# Fitting a minibinder to an IS200-like transposase domain

Look first at a tryptophan on a strand of the target, its broad ring near a histidine-rich patch and several arginines. It belongs to a transposase IS200-like domain-containing protein from Pseudomonadota, which we approach with a 72-residue minibinder. Every structure and binding effect here is computed, not measured.

The target: MPNYRRAWVQGGTYFFTVTLRDRRSNLLVREIDRLRRVIAQTKLNHPFHIDAWVVLPEHMHCLWTLPPGDADFATRWKVIKSGFARRIPQGESRSIEQQIRGQRGIWQARYWEHLIRDKTDYQRHFDYIHINPVKHGWVTAVKDWPYSTFHRAVAKGIYTNDWAGDLLLNVRAAERR

The starting binder: MISNQEIEEMLEEYFEKNGLEIGPFPSDPDVLQDLMEYTDENMSDEEQEKITVEDLIKFLKEMGVKIVKKNQ

A model of the two together, with the target as the first chain:
């Protein structure tokens, strides 16, 4: 069982799903170093805590905790998304209309945001983020996905290195849920 | 335009009332993001103001999402 005491969060905590328009792309992992730099630069001017983050080839999930009294995740995403898109090589697949209207229209127009309601909701989303590469079939073990806060969570004692979530452990039980 | 909070609330109410789920993850965020994108592609902002949960369920089925009874 994960030790969620070390994942404690205070204040406004949000879950996000942010997705490339081209769902067949691998751009996010191909340009992971650019993504990391843009995130780090954004945090300098618009502080927030990264509770969890996973990056898949064409989408990402994260949990952020914003400072007290600050709910402006929209500005943070605007800065991140535009900063990342500014350096994208030509040739990303898009419709002609999308190319004309949005020169850096690599992102889906909307992202999903969800205000974390309570501790159970937090734990569920924290686990969902870290199991997501296994859920999508990119790896068979959570520890094998490099673009994830899982490794930081192991170092902090939140997870064991062989953590696999309930999904794999419950397959034999032939769920009842 | 329907907000993602409204989509989430409508689906949660419907699934709870009917004992339904979308596979092994309750309220699967990947599915919810896909549904939001599908809705935006298939309905104008004005049409979304009148959207019903039945419309959302129809979209999930069109997307190939399997909606199943919760295992008891």
């Amino acid at each position: 069982m994960p030790n969620y005491r070390r994942a404690w969060v205070q204040g406004g905590t949000y879950f996000f799903t942010v997705t490339l328009r081209d769902r067949r792309s691998n751009l996010l992992v191909r340009e992971i170093d650019r993504l990391r730099r843009v995130i780090a630069q954004t945090k300098l001017n618009h502080p927030f805590h990264i509770d969890a983050w996973v990056v898949l080839p064409e989408h990402m999930h994260c949990l952020w905790t914003l400072p007290p009294g600050d709910a402006d995740f929209a500005t943070r995403w605007k800065v991140i998304k535009s900063g990342f898109a500014r350096r994208i090589p030509q040739g990303e697949s898009r419709s002609i209309e999308q190319q004309i209207r949005g020169q850096r229209g690599i992102w889906q127009a909307r992202y999903w945001e969800h205000l974390i309601r309570d501790k159970t909701d937090y734990q569920r989303h924290f686990d969902y983020i870290h199991i997501n590469p296994v859920k999508h079939g990119w790896v068979t073990a959570v520890k094998d996905w490099p673009y994830s806060t899982f490794h930081r969570a192991v170092a902090k004692g939140i997870y064991t290195n062989d953590w696999a979530g309930d999904l794999l452990l419950n397959v034999r039980a032939a769920e009842r849920r | 335009m329907i907000s993602n909070q409204e989509i989430e609330e409508m689906l949660e109410e419907y699934f709870e009332k009917n004992g339904l789920e979308i596979g092994p993850f309750p309220s699967d965020p990947d599915v919810l993001q896909d549904l939001m994108e599908y809705t935006d592609e298939n309905m104008s902002d004005e049409e979304q103001e009148k959207i019903t949960v039945e419309d959302l369920i129809k979209f999930l089925k069109e997307m190939g999402v399997k909606i199943v009874k919760k295992n008891q």

All mutations are in the binder. Each mutant is built from the parent sequence, meaning the best design so far, and compared with it.

## 1. Asn4Ser + Glu47Asp

Asn4, in the first helix, rests against target Trp112 and hydrogen-bonds to Glu113, including its backbone. Glu47 has no lasting contact. The model suggests that the pair raises affinity, and both mutations are carried forward. The smaller serine keeps the same partners and Asp47 stays clear, so the contacts don't explain the gain.

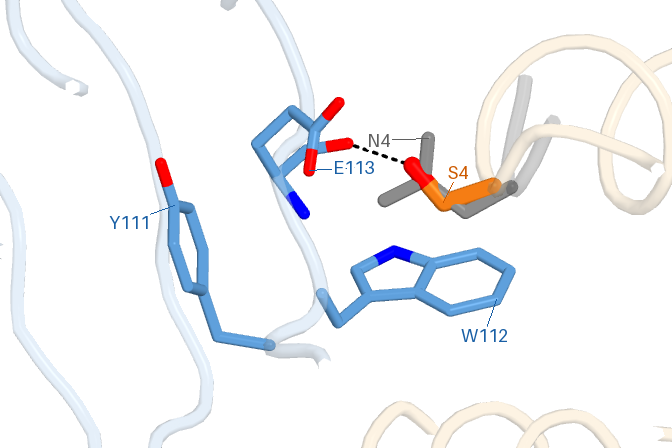
Asn4Ser beside target Trp112 and Glu113, with the old side chain gray, the new one orange and target residues blue. The close-ups each come from a single predicted structure, whose polar contacts are dashed; a bond that most other predictions lack is treated as absent in the text.

## 2. Asp30Lys + Gln33Glu

Both sit in the second helix. Asp30 hydrogen-bonds to target His59, His61, Tyr128, Asn132 and His136, and forms a salt bridge with Lys135. Gln33 meets the target's Thr17 and Trp112 backbone. Carrying these mutations, the binder is predicted to bind far more weakly. No reliable complex emerges. Lysine probably clashes with a pocket suited to a carboxylate, while glutamate loses the amide's hydrogen-bond donor.

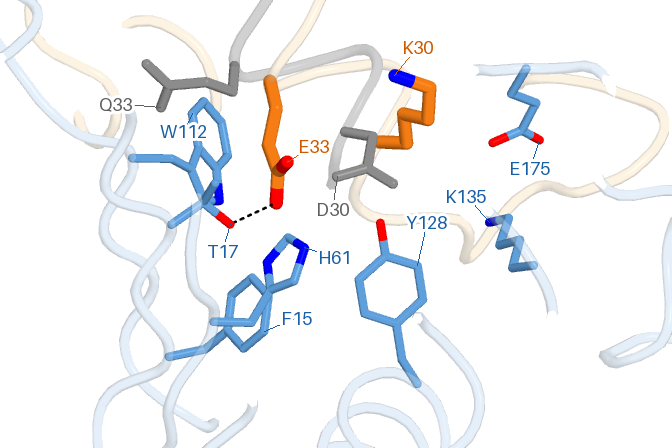
Asp30Lys + Gln33Glu with target Thr17, His61, Trp112, Tyr128 and Lys135.

## 3. Ser4Ile + Gln33Glu

Ser4 contacts target Trp112 and Glu113, and Gln33 bonds to the Trp112 backbone. At first look, the pair seems to hurt predicted binding badly. The binder finds no convincing placement, even with Asp30 present. Gln33Glu recurs as a suspect, though neither mutation is isolated.

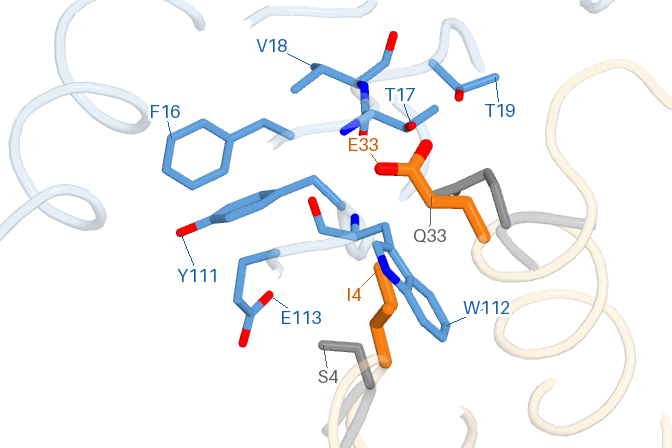
Ser4Ile + Gln33Glu laid onto the parent's pose, near target Thr17, Trp112 and Glu113.

## 4. Gln33Thr + Met36His

Gln33 reaches target Thr17 and Trp112, while Met36 lies along Arg110, Tyr111 and Trp112. The model suggests much lower affinity. The binding mode is uncertain. Threonine may be too short to reach the target backbone, and histidine too polar for methionine's place.

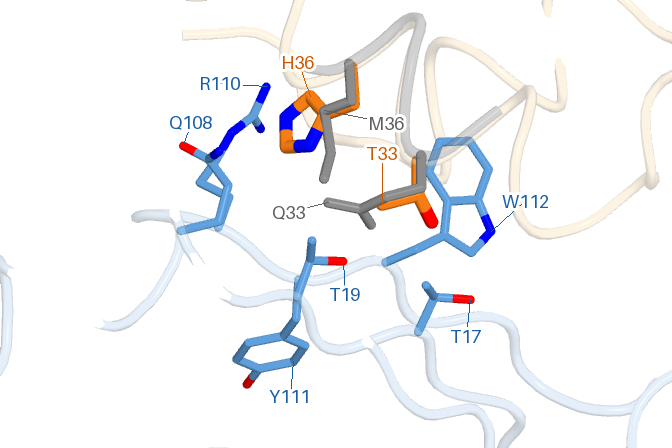
Gln33Thr + Met36His laid onto the parent's pose, beside target Thr17 and Arg110 to Trp112.

## 5. Met36Leu + Tyr38Lys

Met36 covers target Arg110 to Trp112, and Tyr38, on the same helix, has no regular partner. This mutant is predicted to bind more strongly and becomes the parent sequence. Leucine keeps methionine's contacts, and Lys38 adds none. A less flexible hydrophobic side chain may settle there more easily, but either mutation could be responsible.

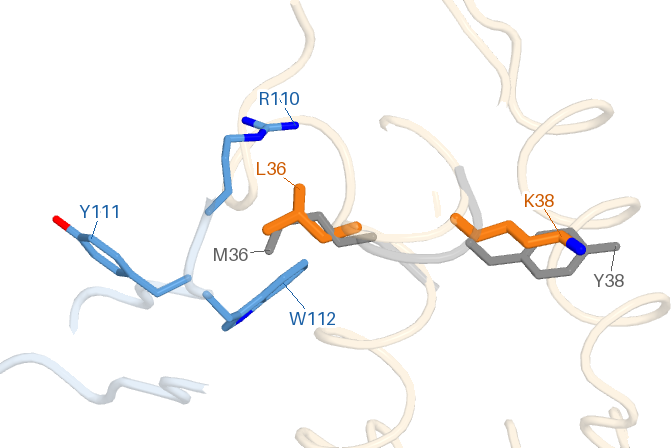
Met36Leu + Tyr38Lys, with target Arg110, Tyr111 and Trp112.

## 6. Ile2Val + Ile7Glu + Asp30Arg

Ile2's backbone bonds to target Arg110, Ile7 leans on Trp112, and Asp30 fills the polar pocket. Predicted binding seems to suffer severely. No trustworthy arrangement appears. Arginine likely brings too much bulk and a positive charge beside target Lys135, and Glu7 gives up a hydrophobic surface.

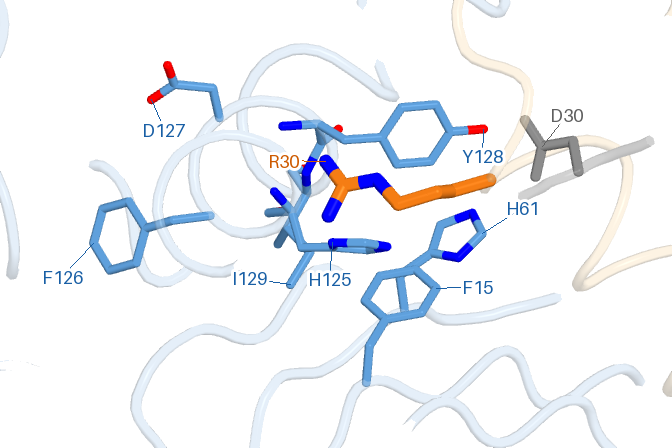
Asp30Arg laid onto the parent's pose, near target Phe15, His61 and Tyr128.

## 7. Leu20Glu + Ser27Gly + Asp45Glu

Ser27, in the loop before the second helix, bonds through its backbone to target Arg124. Leu20 and Asp45 lie off the interface. The model suggests higher affinity, and all three join the parent sequence. Gly27 only grazes Arg124, both glutamates stay clear, and Ser4 nestles against target Glu113. Glycine might relax the loop, but the contacts offer no clear explanation.

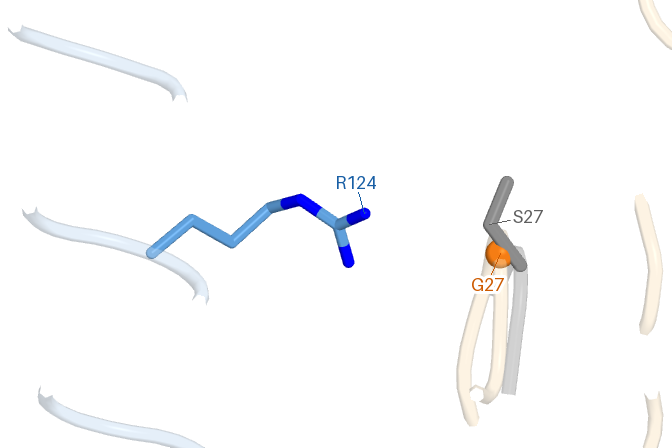
Ser27Gly beside target Arg124.

## 8. Pro24His + Asp30Leu

Pro24, in that loop, touches target Glu175, and Asp30 holds its polar network. With these mutations, the modelled interaction is far weaker. His24 loses contact, and Leu30 merely rests against target His59. Binder Glu37 also loses its salt bridge to target Arg23. Leucine is close to aspartate in shape, so the pocket appears to need polarity as well as fit.

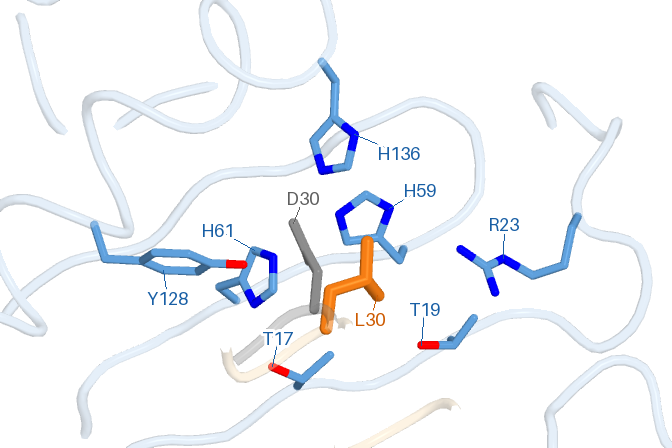
Asp30Leu among target His59, His61, Tyr128 and His136.

## 9. Leu32Phe + Asp40Asn

In the second helix, Leu32 touches target Trp112 and Asp40 pairs with Arg110. The combination seems very damaging to predicted binding. Phe32 still meets the tryptophan, but neutral Asn40 hardly reaches the arginine, and binder Asp30 loses its bond to target His59. The missing charge may matter, or the larger ring may nudge the helix.

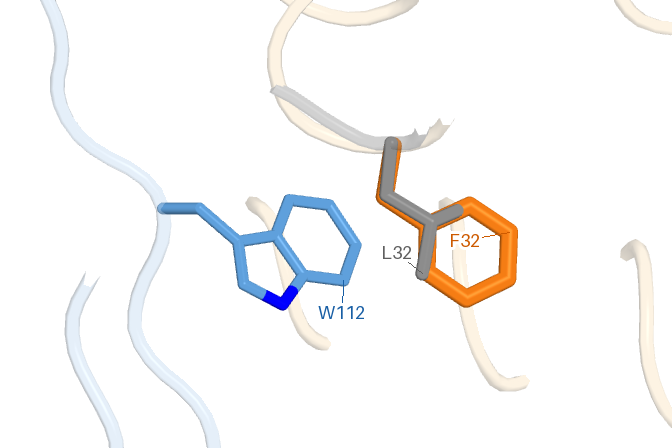
Leu32Phe against target Trp112.

## 10. Ser4Ala + Gly27Pro + Leu36Met

Ser4 engages target Trp112 and Glu113, Gly27 brushes Arg124, and Leu36 covers Arg110 to Trp112. The model suggests a steep fall in affinity. Ala4 lets go of Glu113, Pro27 leaves Arg124, and binder Phe25 slips off target Lys135. Met36 keeps leucine's contacts and served in earlier parents, so a loop stiffened by proline or the lost Glu113 contact seems a likelier cause.

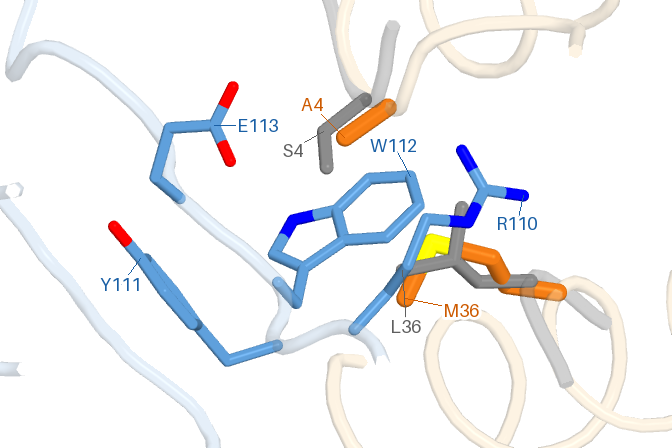
Ser4Ala + Leu36Met along target Arg110 to Glu113.

## 11. Ser4Ile + Gly27Asn

Again we start from Ser4 beside target Trp112 and Glu113, and Gly27 near Arg124. The mutant's predicted interaction roughly matches that of the parent sequence, which stays. Ile4 touches both partners without the hydrogen bond, and Asn27's backbone bonds to Arg124. Serine's hydroxyl thus looks dispensable, which points toward Gln33Glu as the trouble in mutant 3.

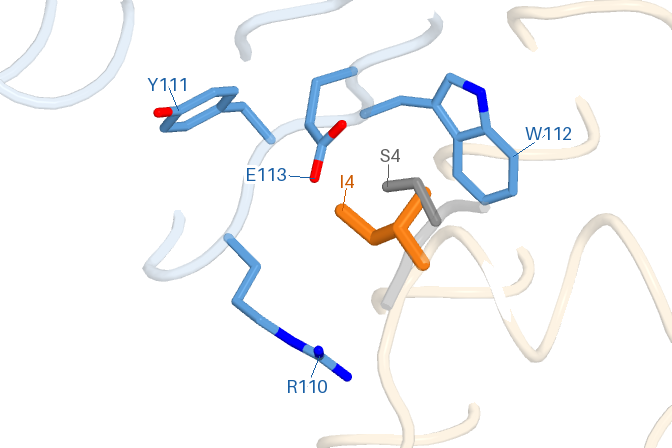
Ser4Ile beside target Trp112 and Glu113.

## 12. Pro24Val + Asp40Trp

Pro24 meets target Glu175, and Asp40 forms its salt bridge with Arg110. These mutations seem to cost a great deal of predicted binding. The binder shifts, Val24 loses contact, and Trp40 lies against the arginine without pairing its charge. Binder Phe25 and Glu37 lose target Lys135 and Arg23, respectively. As with asparagine, removing the acid at 40 may contribute.

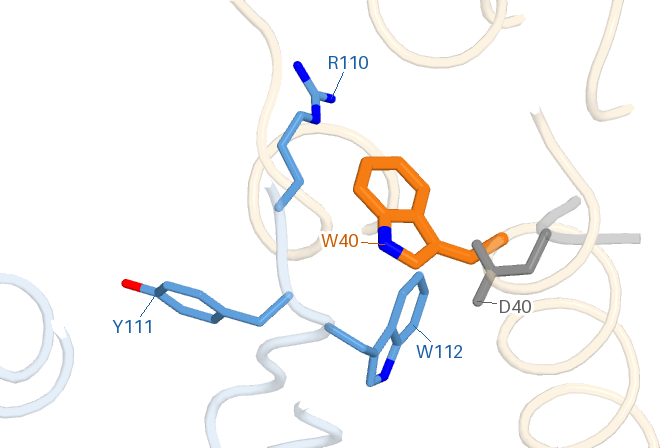
Asp40Trp near target Arg110, with the old binder laid onto the new pose.

## 13. Glu8Gly + Gly27Asn + Leu32Ile

Glu8, in the first helix, touches target Trp112, bonds to His114 and pairs with Arg117. Gly27 skims Arg124, and Leu32 meets Trp112. The model suggests far lower affinity. Gly8 and Asn27 make no lasting contact. Ile32 still touches the tryptophan, but binder Ile7 and Leu36 no longer do. Since Asn27 was tolerated earlier, glycine may be loosening the helix, or isoleucine fitting poorly.

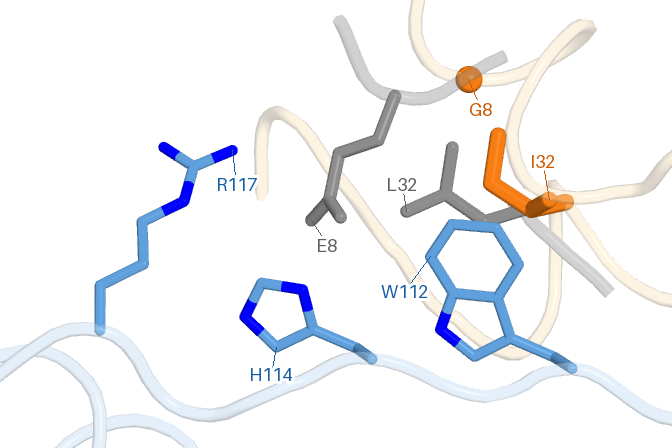
Glu8Gly + Leu32Ile with target Trp112, His114 and Arg117.

## 14. Ser4Tyr + Ile7Trp + Phe25Ala

Ser4 and Ile7 flank target Trp112, while the loop's Phe25 lies against Lys135. Carrying all three mutations, the binder is expected to hold far more weakly. Its position cannot be predicted reliably. The new rings may crowd the tryptophan, while alanine removes the loop's aromatic support.

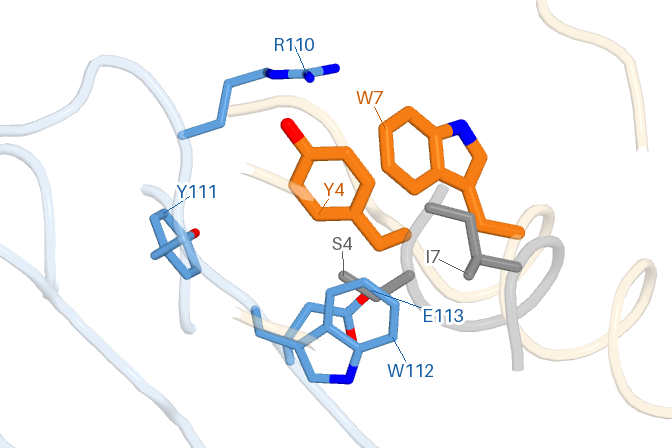
Ser4Tyr + Ile7Trp near target Arg110 to Glu113.

## 15. Leu36Ala + Glu37Gln + Gln48Tyr

Leu36 spans target Arg110 to Trp112, Glu37 pairs with Arg23 and touches Gln108, and Gln48, in the third helix, just reaches Arg110. The set seems to hurt predicted binding, plainly but not drastically. Ala36 loses Tyr111, Gln37 loses the salt bridge, and Tyr48 stays clear. A new bond from binder Gln33 to target Gln108 apparently cannot make up for this.

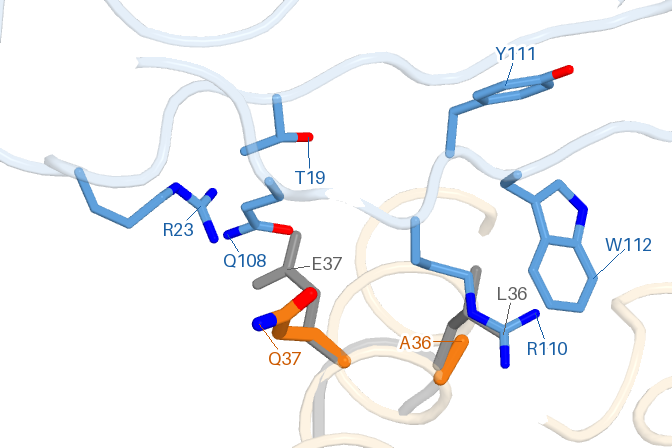
Leu36Ala + Glu37Gln with target Arg23, Gln108 and Arg110 to Trp112.

## 16. Met1Val + Asp28Asn

Met1 rests on target Arg110. Asp28, just before the second helix, bonds to Tyr128 and pairs with Lys135. The model suggests greatly reduced affinity. Val1 keeps its contact and Asn28 its hydrogen bond, but the salt bridge disappears, making the lost charge the likelier cause.

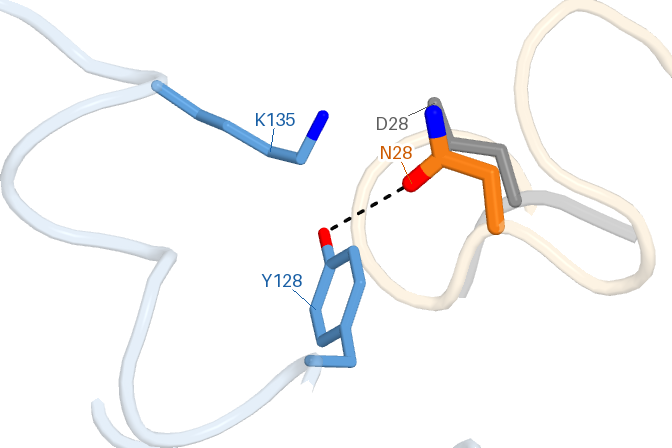
Asp28Asn with target Tyr128 and Lys135.

## What this target wants

The best design is mutant 7, predicted to bind far better than the start. It carries Asn4Ser + Leu20Glu + Ser27Gly + Met36Leu + Tyr38Lys + Asp45Glu + Glu47Asp.

Its sequence: MISSQEIEEMLEEYFEKNGEEIGPFPGDPDVLQDLLEKTDENMSEEDQEKITVEDLIKFLKEMGVKIVKKNQ

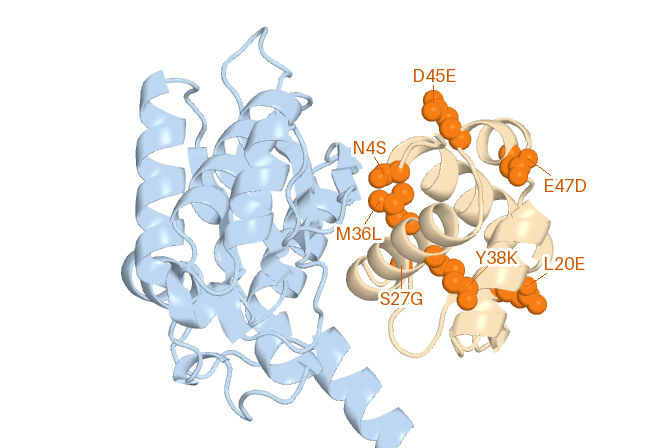
The final complex, with the target pale blue, the binder pale orange and side chains that differ from the start as orange spheres.

Because mutations came in groups, individual preferences remain inferences. The predictions favor a binder with Asp30 in the target's histidine-rich pocket and the Gln33 amide against the target backbone. They favor acids facing the target's positive charges: Asp28 for Lys135, Glu8 for Arg117, Glu37 for Arg23 and Asp40 for Arg110.

Around target Trp112, they favor medium-sized aliphatic side chains: Ile7, Leu32 and Leu36. In the binder's loop, they favor keeping Pro24 and Phe25. Position 4 accepts serine or isoleucine, and 27 glycine or asparagine.

They argue against a basic or hydrophobic residue at 30, glutamate or threonine at 33, neutralized interface acids, large rings beside the tryptophan, glycine at 8 and proline at 27.